The target is the YlxR domain-containing protein from unclassified Candidatus Arthromitus.

Target sequence: MKAKGILIRKCIGCNERKNKNELIRICRTTSNSVEIDLTYKMEGRGAYICNNNLTCLNDSIKFNKISRALKVEIPSEIVTELQKRIDKF

Starting binder, a 66-residue minibinder: MILLVIVDGIRMRVFFDENEILIGIRSPDNQIVANEIFDYLKKHGDTFDNVLDYFERFPNYSTRIL

Structure prediction before any mutation:
């Protein structure tokens, strides 16, 4: 049988449930690095944000939601990369 | 809420509280494996989304909300 999964995740910015393809996954890896997970398969603690709405990212930064969700401080380089990816949508 | 999971032939019922936090895993096939997964998830990501992400990394997973 083919694998079946639940494709809905919650954006930490707006708290809306959306299909994973509308979201960016941010992952705290098992080596404690913070990375943008374009595969949705990286091992580690994850958090999701809308991939097409800078408001969700800005709210997440303003209220420290990414660091709280991952239980690690998010590097500024990752914040900058997220801004670039979402801004290009 | 209860998530039904099958991974590598092991059936598991995964229990969440009202805040979508993991509170238990039971397996009719292998409770030792279920306990090991529970301990791992409590330490490394016990929200509903993190639990789904964990199980979806297995090649032949199946997940369904009961």
């Amino acid at each position: 049988m083919k694998a079946k999964g639940i494709l809905i995740r919650k954006c930490i910015g707006c708290n809306e449930r959306k299909n994973k393809n509308e979201l960016i996954r941010i992952c705290r890896t098992t080596s404690n690095s913070v990375e943008i997970d374009l595969t949705y398969k990286m091992e580690g603690r994850g958090a999701y944000i809308c991939n097409n709405n800078l408001t969700c990212l800005n709210d997440s930064i303003k209220f420290n939601k990414i660091s709280r969700a991952l239980k690690v401080e998010i590097p500024s380089e990752i914040v900058t990369e997220l801004q670039k990816r979402i801004d290009k949508f | 809420m209860i998530l039904l999971v099958i991974v590598d032939g092991i059936r598991m019922r995964v229990f969440f509280d009202e805040n979508e936090i993991l509170i238990g895993i039971r397996s009719p096939d292998n409770q030792i494996v279920a306990n090991e997964i529970f301990d791992y998830l409590k330490k490394h990501g016990d929200t509903f989304d993190n639990v789904l992400d964990y199980f979806e990394r297995f090649p032949n997973y199946s997940t369904r909300i009961l």

Everything said here about binding is read from computer-modelled complexes and the scores computed for their interfaces; none of it has been measured.

The first design carries N50D + I65V, and its predicted binding is stronger than the starting binder's, so it becomes the incumbent. Position 50 is on the binder's helix 2, where the asparagine packs against target R45 and its side chain hydrogen-bonds to the backbone of target G46. The aspartate keeps the hydrogen bond but gives up the packing. Nearby, binder D46 gains a salt bridge with R45. Position 65 is on strand 4, where isoleucine packs on target I6 and the smaller valine makes only slight contact. A likely reason for the gain is the added negative charge close to a basic target residue, though the two mutations were made together and can't be scored apart.

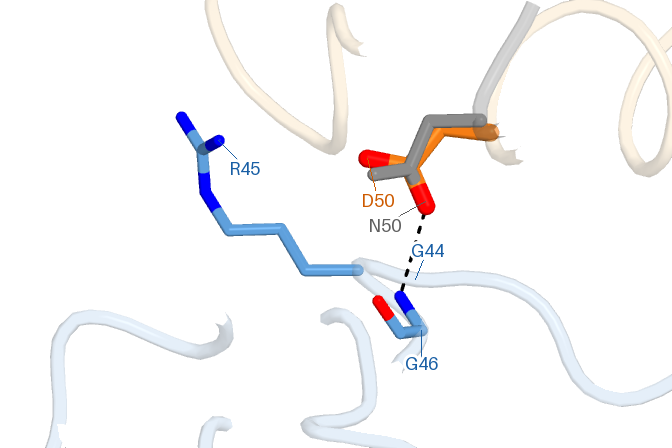
N50D beside target residues G44, R45 and G46, with the old side chain in gray, the new one in orange and the target in blue. Each close-up shows one of several predicted models, with close polar atoms joined by dashes; the text counts only contacts that most of the models share.

Next comes L52K + T63I. Computed binding falls far below the incumbent's, and the incumbent stays. In the incumbent, L52 on helix 2 packs on target I6 and R9, while T63 on strand 4 pairs backbone to backbone with target K4 and uses its side chain to hydrogen-bond to the backbone of I6. The model can't place the changed design reliably, so its new contacts can't be read. Lysine probably suits position 52 badly because it brings a positive charge towards R9, and isoleucine at 63 has no side-chain group to replace threonine's hydrogen bond.

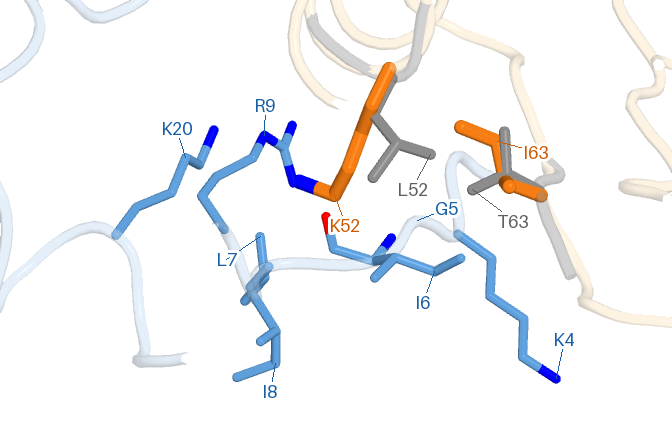
L52K and T63I laid onto the earlier design's pose, near target residues I6, R9 and K4.

L3V + D53Y also gives much weaker predicted binding, and the incumbent holds. L3, on strand 1, only grazes target I6. D53, on helix 2, does far more: it forms salt bridges with target R9 and R25, and it hydrogen-bonds to and packs against target Y48. The variant has no dependable pose to compare. The probable cost is at position 53, since tyrosine has no negative charge to offer two arginines, but the L3V change was never tested alone.

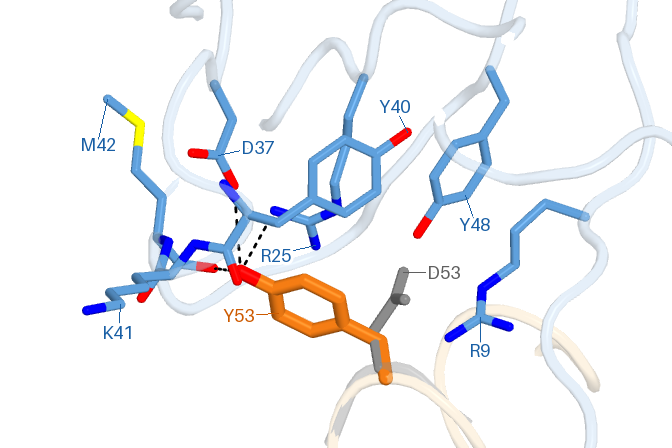
D53Y near target residues R9, R25 and Y48.

In the design with E20Q + L52I, predicted binding is again much weaker, and nothing is carried forward. E20 is in a loop and forms salt bridges with target K10 and R17; glutamine, similar in size but uncharged, holds no steady contact there. I52 still packs on target I6 and R9, just as leucine did. Further off, binder R57 stops packing on target K41, and Y61 loses both its packing on A3 and its backbone pairing with K4. The missing charge at 20 is the plainest explanation, although the contacts alone don't clear the isoleucine.

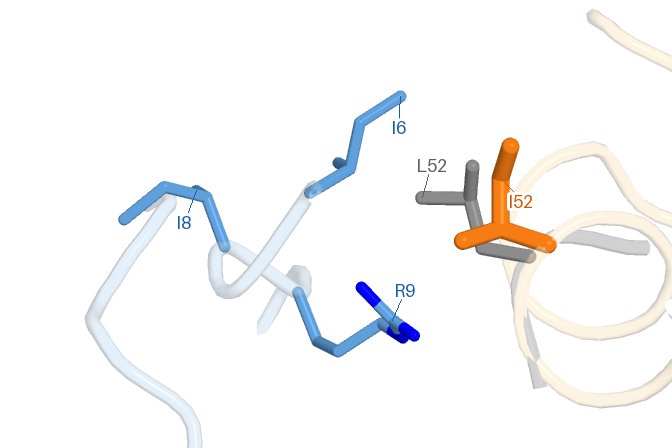
L52I near target residues I6, I8 and R9.

D50H + Y61S pairs a change on helix 2 with one on strand 4, and computed binding drops steeply against the incumbent, which remains in place. D50 hydrogen-bonds through its side chain to the backbone of target G46. Y61 packs across target A3, K4 and G5, and its backbone pairs with that of K4. No trustworthy pose comes out for the variant. Serine is too small to cover what tyrosine covers, and histidine gives up the acid near R45; either could be responsible.

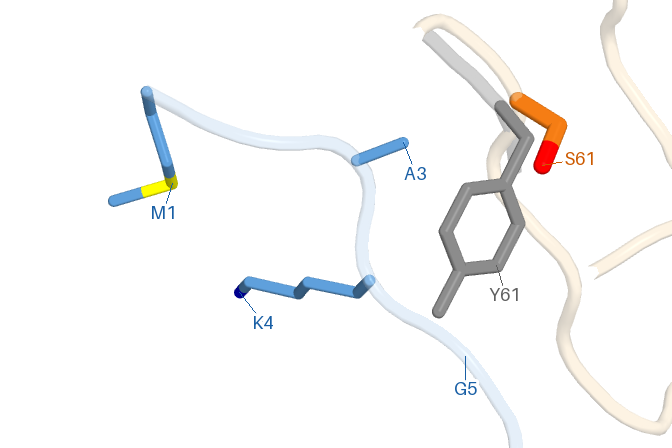
Y61S near target residues A3, K4 and G5.

With D53L + E56D, two acids on helix 2 change at once, and the design is predicted to bind far more weakly than the incumbent, which stays. D53 has the salt bridges with target R9 and R25 and the contacts with Y48 already described, while E56 forms salt bridges with target R9 and K20. The new interface isn't modelled with confidence. Leucine removes a charge outright; aspartate keeps one on a shorter side chain, which may not reach as well. The pairing leaves their shares unknown.

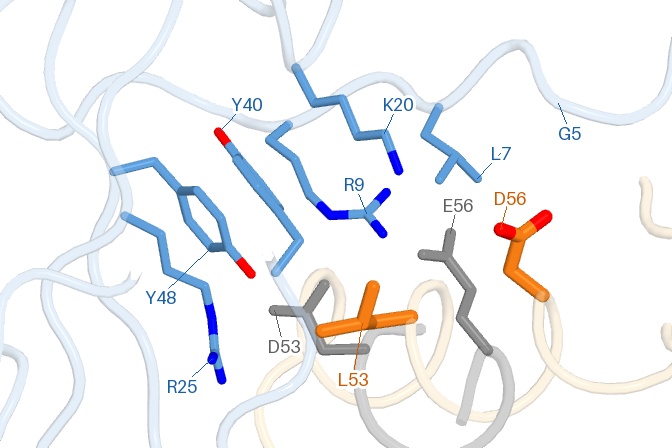
D53L and E56D near target residues R9, K20, R25 and Y48.

V7L + V65I gives stronger predicted binding, and this design replaces the incumbent. Position 7, on strand 1, has no steady contact with the target before or after the change. At position 65 the isoleucine returns, and with it the packing on target I6 that valine had made only weakly. The larger greasy side chain probably fits better against another isoleucine, but a contribution from V7L within the binder itself can't be excluded.

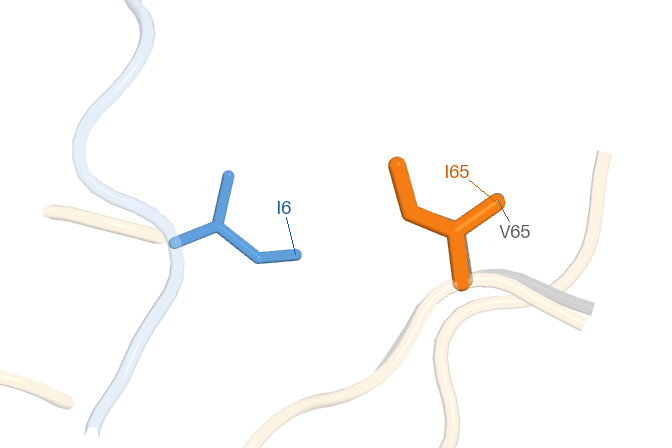
V65I beside target residue I6.

Y40W + H44Y leaves computed binding about level with the incumbent's, so it isn't carried forward. Both positions are on helix 1. Y40 hydrogen-bonds to and packs on target E43; W40 packs on E43 and also on target T30, without the hydrogen bond. Y44 repeats what H44 did, packing on T30 and pairing backbone to backbone with target R45, while D50 now packs on R45. Gaining packing while losing a polar contact may roughly cancel out.

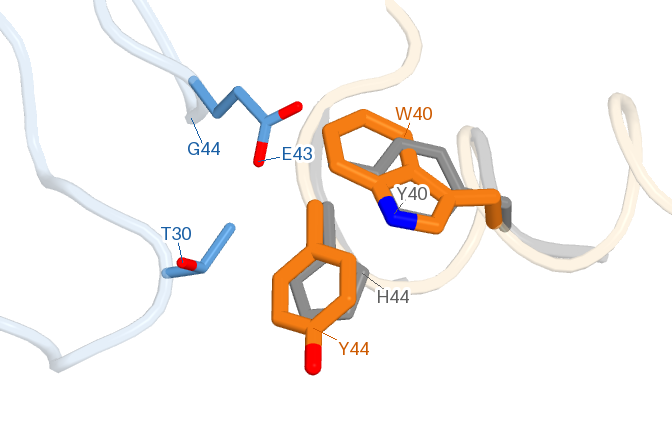
Y40W and H44Y near target residues T30, E43 and G44.

D53F + Y61T sends predicted binding sharply down, and the incumbent stays. Here the pose can be read. F53 does find neighbors, packing on target R25, Y40, K41 and M42, but the salt bridges with R9 and R25 are gone, as are the contacts with Y48. T61 no longer holds onto G5, which Y61 packs against in the incumbent. Binder R57 gains a salt bridge with target E43, while the backbone hydrogen bond from E56 to K41 disappears. Packing seems a poor substitute for negative charge at 53, with the loss at 61 perhaps adding to the damage.

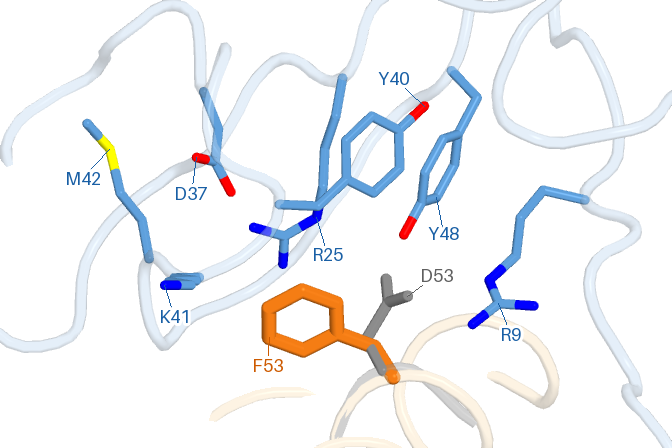
D53F near target residues R9, R25, K41, M42 and Y48.

D50Y + E56W + R57W puts three aromatic residues on helix 2, and the computed binding is much weaker; the incumbent is unchanged. The residues replaced are D50, bonded to the backbone of target G46; E56, with salt bridges to R9 and K20 and a backbone hydrogen bond to K41; and R57, which packs on K41 and E43 despite sitting close to the like-charged R25. The variant's placement is too uncertain to describe. Removing two acids from a strongly basic surface is a reasonable explanation, though the three changes can't be separated.

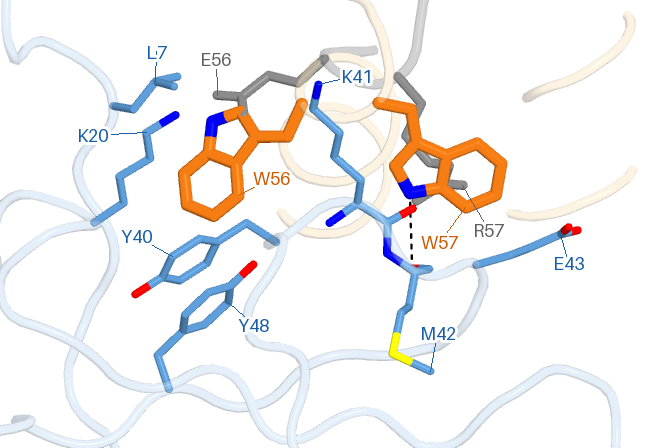
E56W and R57W near target residues K20, K41, M42 and E43.

In Y40S + R57K + S62D, predicted binding is weaker, though the fall is less severe than in the preceding design, and the incumbent stays. S40 loses the hydrogen bond and packing that Y40 has with target E43. K57 reproduces the arginine's contacts, including its closeness to R25. D62, on strand 4, brushes target residues M1 to K4, where serine had no steady contact. The backbone hydrogen bond from E56 to K41 is also lost. The small serine at 40 is the likeliest weak point, since it leaves E43 without its aromatic neighbor.

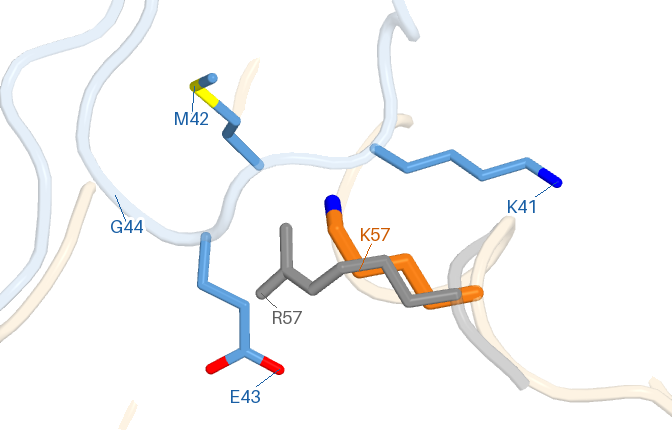
R57K near target residues K41, M42 and E43.

Y40R + K43W also lowers computed binding, by a plain rather than a large margin, and the incumbent is kept. Both residues are on helix 1. R40 exchanges the tyrosine's contacts for a salt bridge with target E43, and R57 gains one with E43 too, moving out of its close approach to R25. W43 touches R45 as lightly as K43 did. On paper these contacts look favorable, so they don't explain the weaker result.

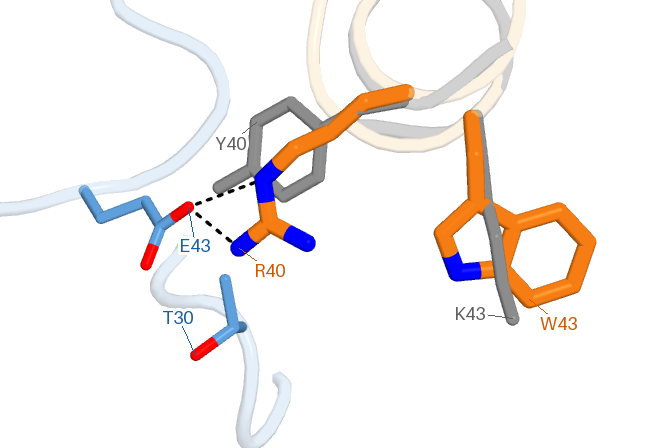
Y40R and K43W near target residues T30 and E43.

E20I + G45A + D50G produces a large drop in predicted binding, leaving the incumbent in place. I20 has no steady contact where E20 bridged target K10 and R17, and G50 has no side chain to bond with the backbone of G46. A45, in a loop, grazes R45 just as the glycine did. On helix 1, Y40 no longer packs on E43, and H44 loses its packing on T30 and trades its paired backbone contact with R45 for a single backbone hydrogen bond. Losing two acids that face basic target residues probably matters most.

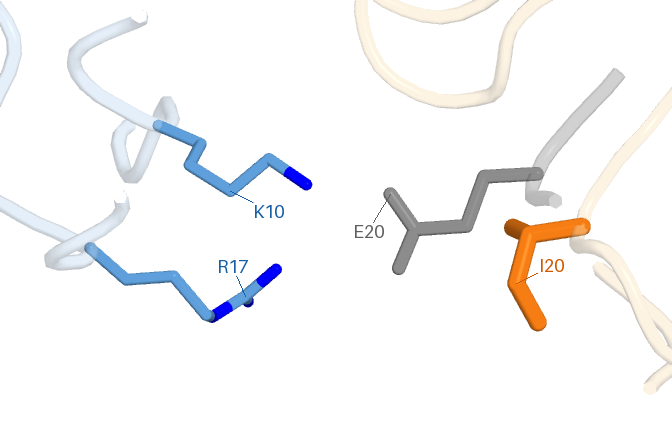
E20I near target residues K10 and R17.

K42Y + L52G likewise brings computed binding far down, and the incumbent survives. Y42, on helix 1, gains a backbone hydrogen bond to target R45. G52 only skims R9 and loses the packing on I6, while D53 adds a salt bridge with K20 and E56 gives up its backbone hydrogen bond to K41. The new polar contacts evidently don't make up the difference; the likely fault is the missing greasy side chain at 52.

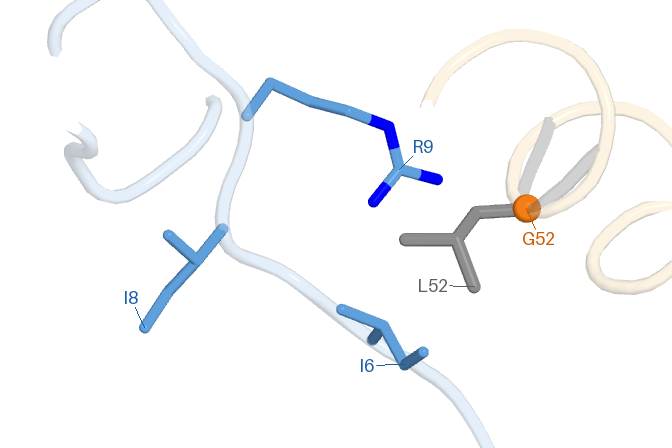
L52G near target residues I6, I8 and R9.

L52F + E56L + S62V is predicted to bind much more weakly than the incumbent, which carries on. L52 packs on I6 and R9, E56 bridges R9 and K20, and S62 has no steady target contact. The model gives no settled arrangement for the replacements. Leucine at 56 can't answer two positive charges, which is a sufficient reason on its own, so the design says little about whether phenylalanine could fit at 52.

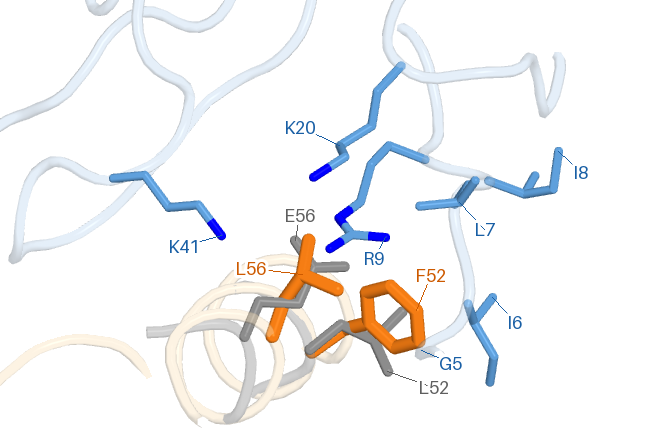
L52F and E56L laid onto the earlier design's pose, near target residues I6, R9, K20 and K41.

Y40W + H44Y + L66Q repeats the earlier helix 1 pair and adds a change at the chain's last residue. Predicted binding is stronger, and this design becomes the incumbent. W40 again packs on target T30 and E43, and Y44 again packs on T30 and pairs with the backbone of R45. D50 now both packs on R45 and forms a salt bridge with it. Since the pair alone made no real difference, L66Q appears to tip the balance, yet position 66 has no steady contact with the target before or after, so the contacts don't show how.

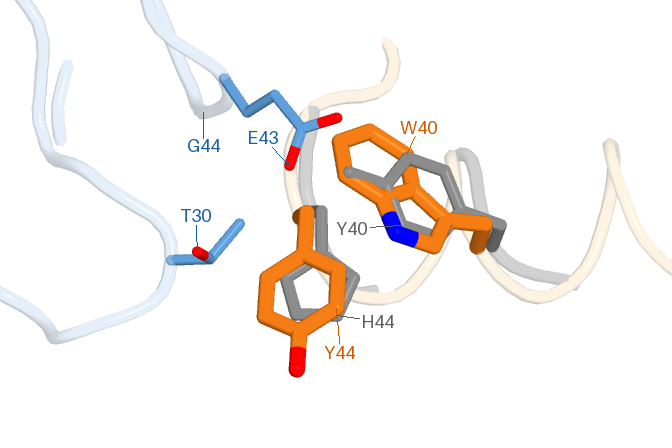
Y40W and H44Y near target residues T30, E43 and G44.

This last incumbent is the best design overall, with predicted binding far stronger than the starting binder's. It differs from the start by V7L, Y40W, H44Y, N50D and L66Q.

Final binder: MILLVILDGIRMRVFFDENEILIGIRSPDNQIVANEIFDWLKKYGDTFDDVLDYFERFPNYSTRIQ

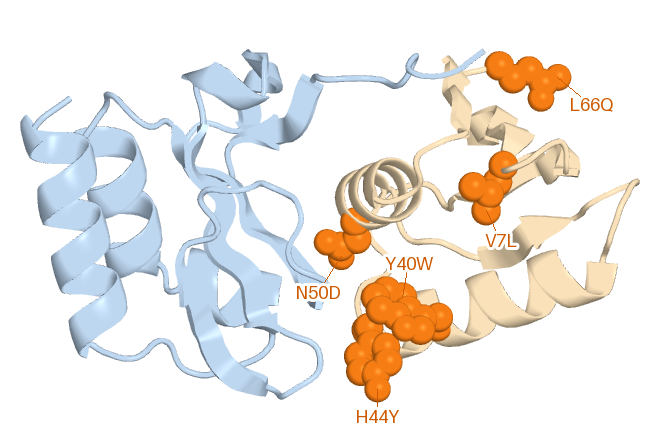
The whole final complex, with the target in pale blue, the binder in pale orange and the side chains that differ from the start as orange spheres.

What this target asks for, as far as the predictions go, is a binder with well-placed negative charge around a small greasy contact. The acids carry much of the interface: E20 facing K10 and R17, D50 by R45 and G46, D53 between R9 and R25 and against Y48, and E56 facing R9 and K20. Every replacement tried at 20, 53 and 56 came with a large predicted loss, as did every replacement of D50, but always alongside other mutations, so the pattern is stronger than any single case. Even E56D fared badly, which hints that length matters as well as charge. D49, which packs on R9 and bonds to the backbone of K10, was never varied.

Position 52 favors leucine against I6 and R9; lysine, glycine, phenylalanine and isoleucine all appeared in much weaker designs, though isoleucine kept the same contacts and may have suffered from its partner. Position 65 seems to prefer isoleucine over valine against I6. At 61, the predictions favor tyrosine over serine or threonine, and T63 is best left alone on the evidence of one paired test. Position 40 wants a large aromatic residue near E43 and T30: tyrosine and tryptophan both serve, while the designs with serine and arginine were weaker. At 44, histidine and tyrosine make the same contacts. R57 sits near both R25 and E43, and lysine there keeps its contacts, so its charge is tolerated, not clearly required. Above all, avoid trading the acids for neutral or greasy residues, and avoid adding positive charge beside R9.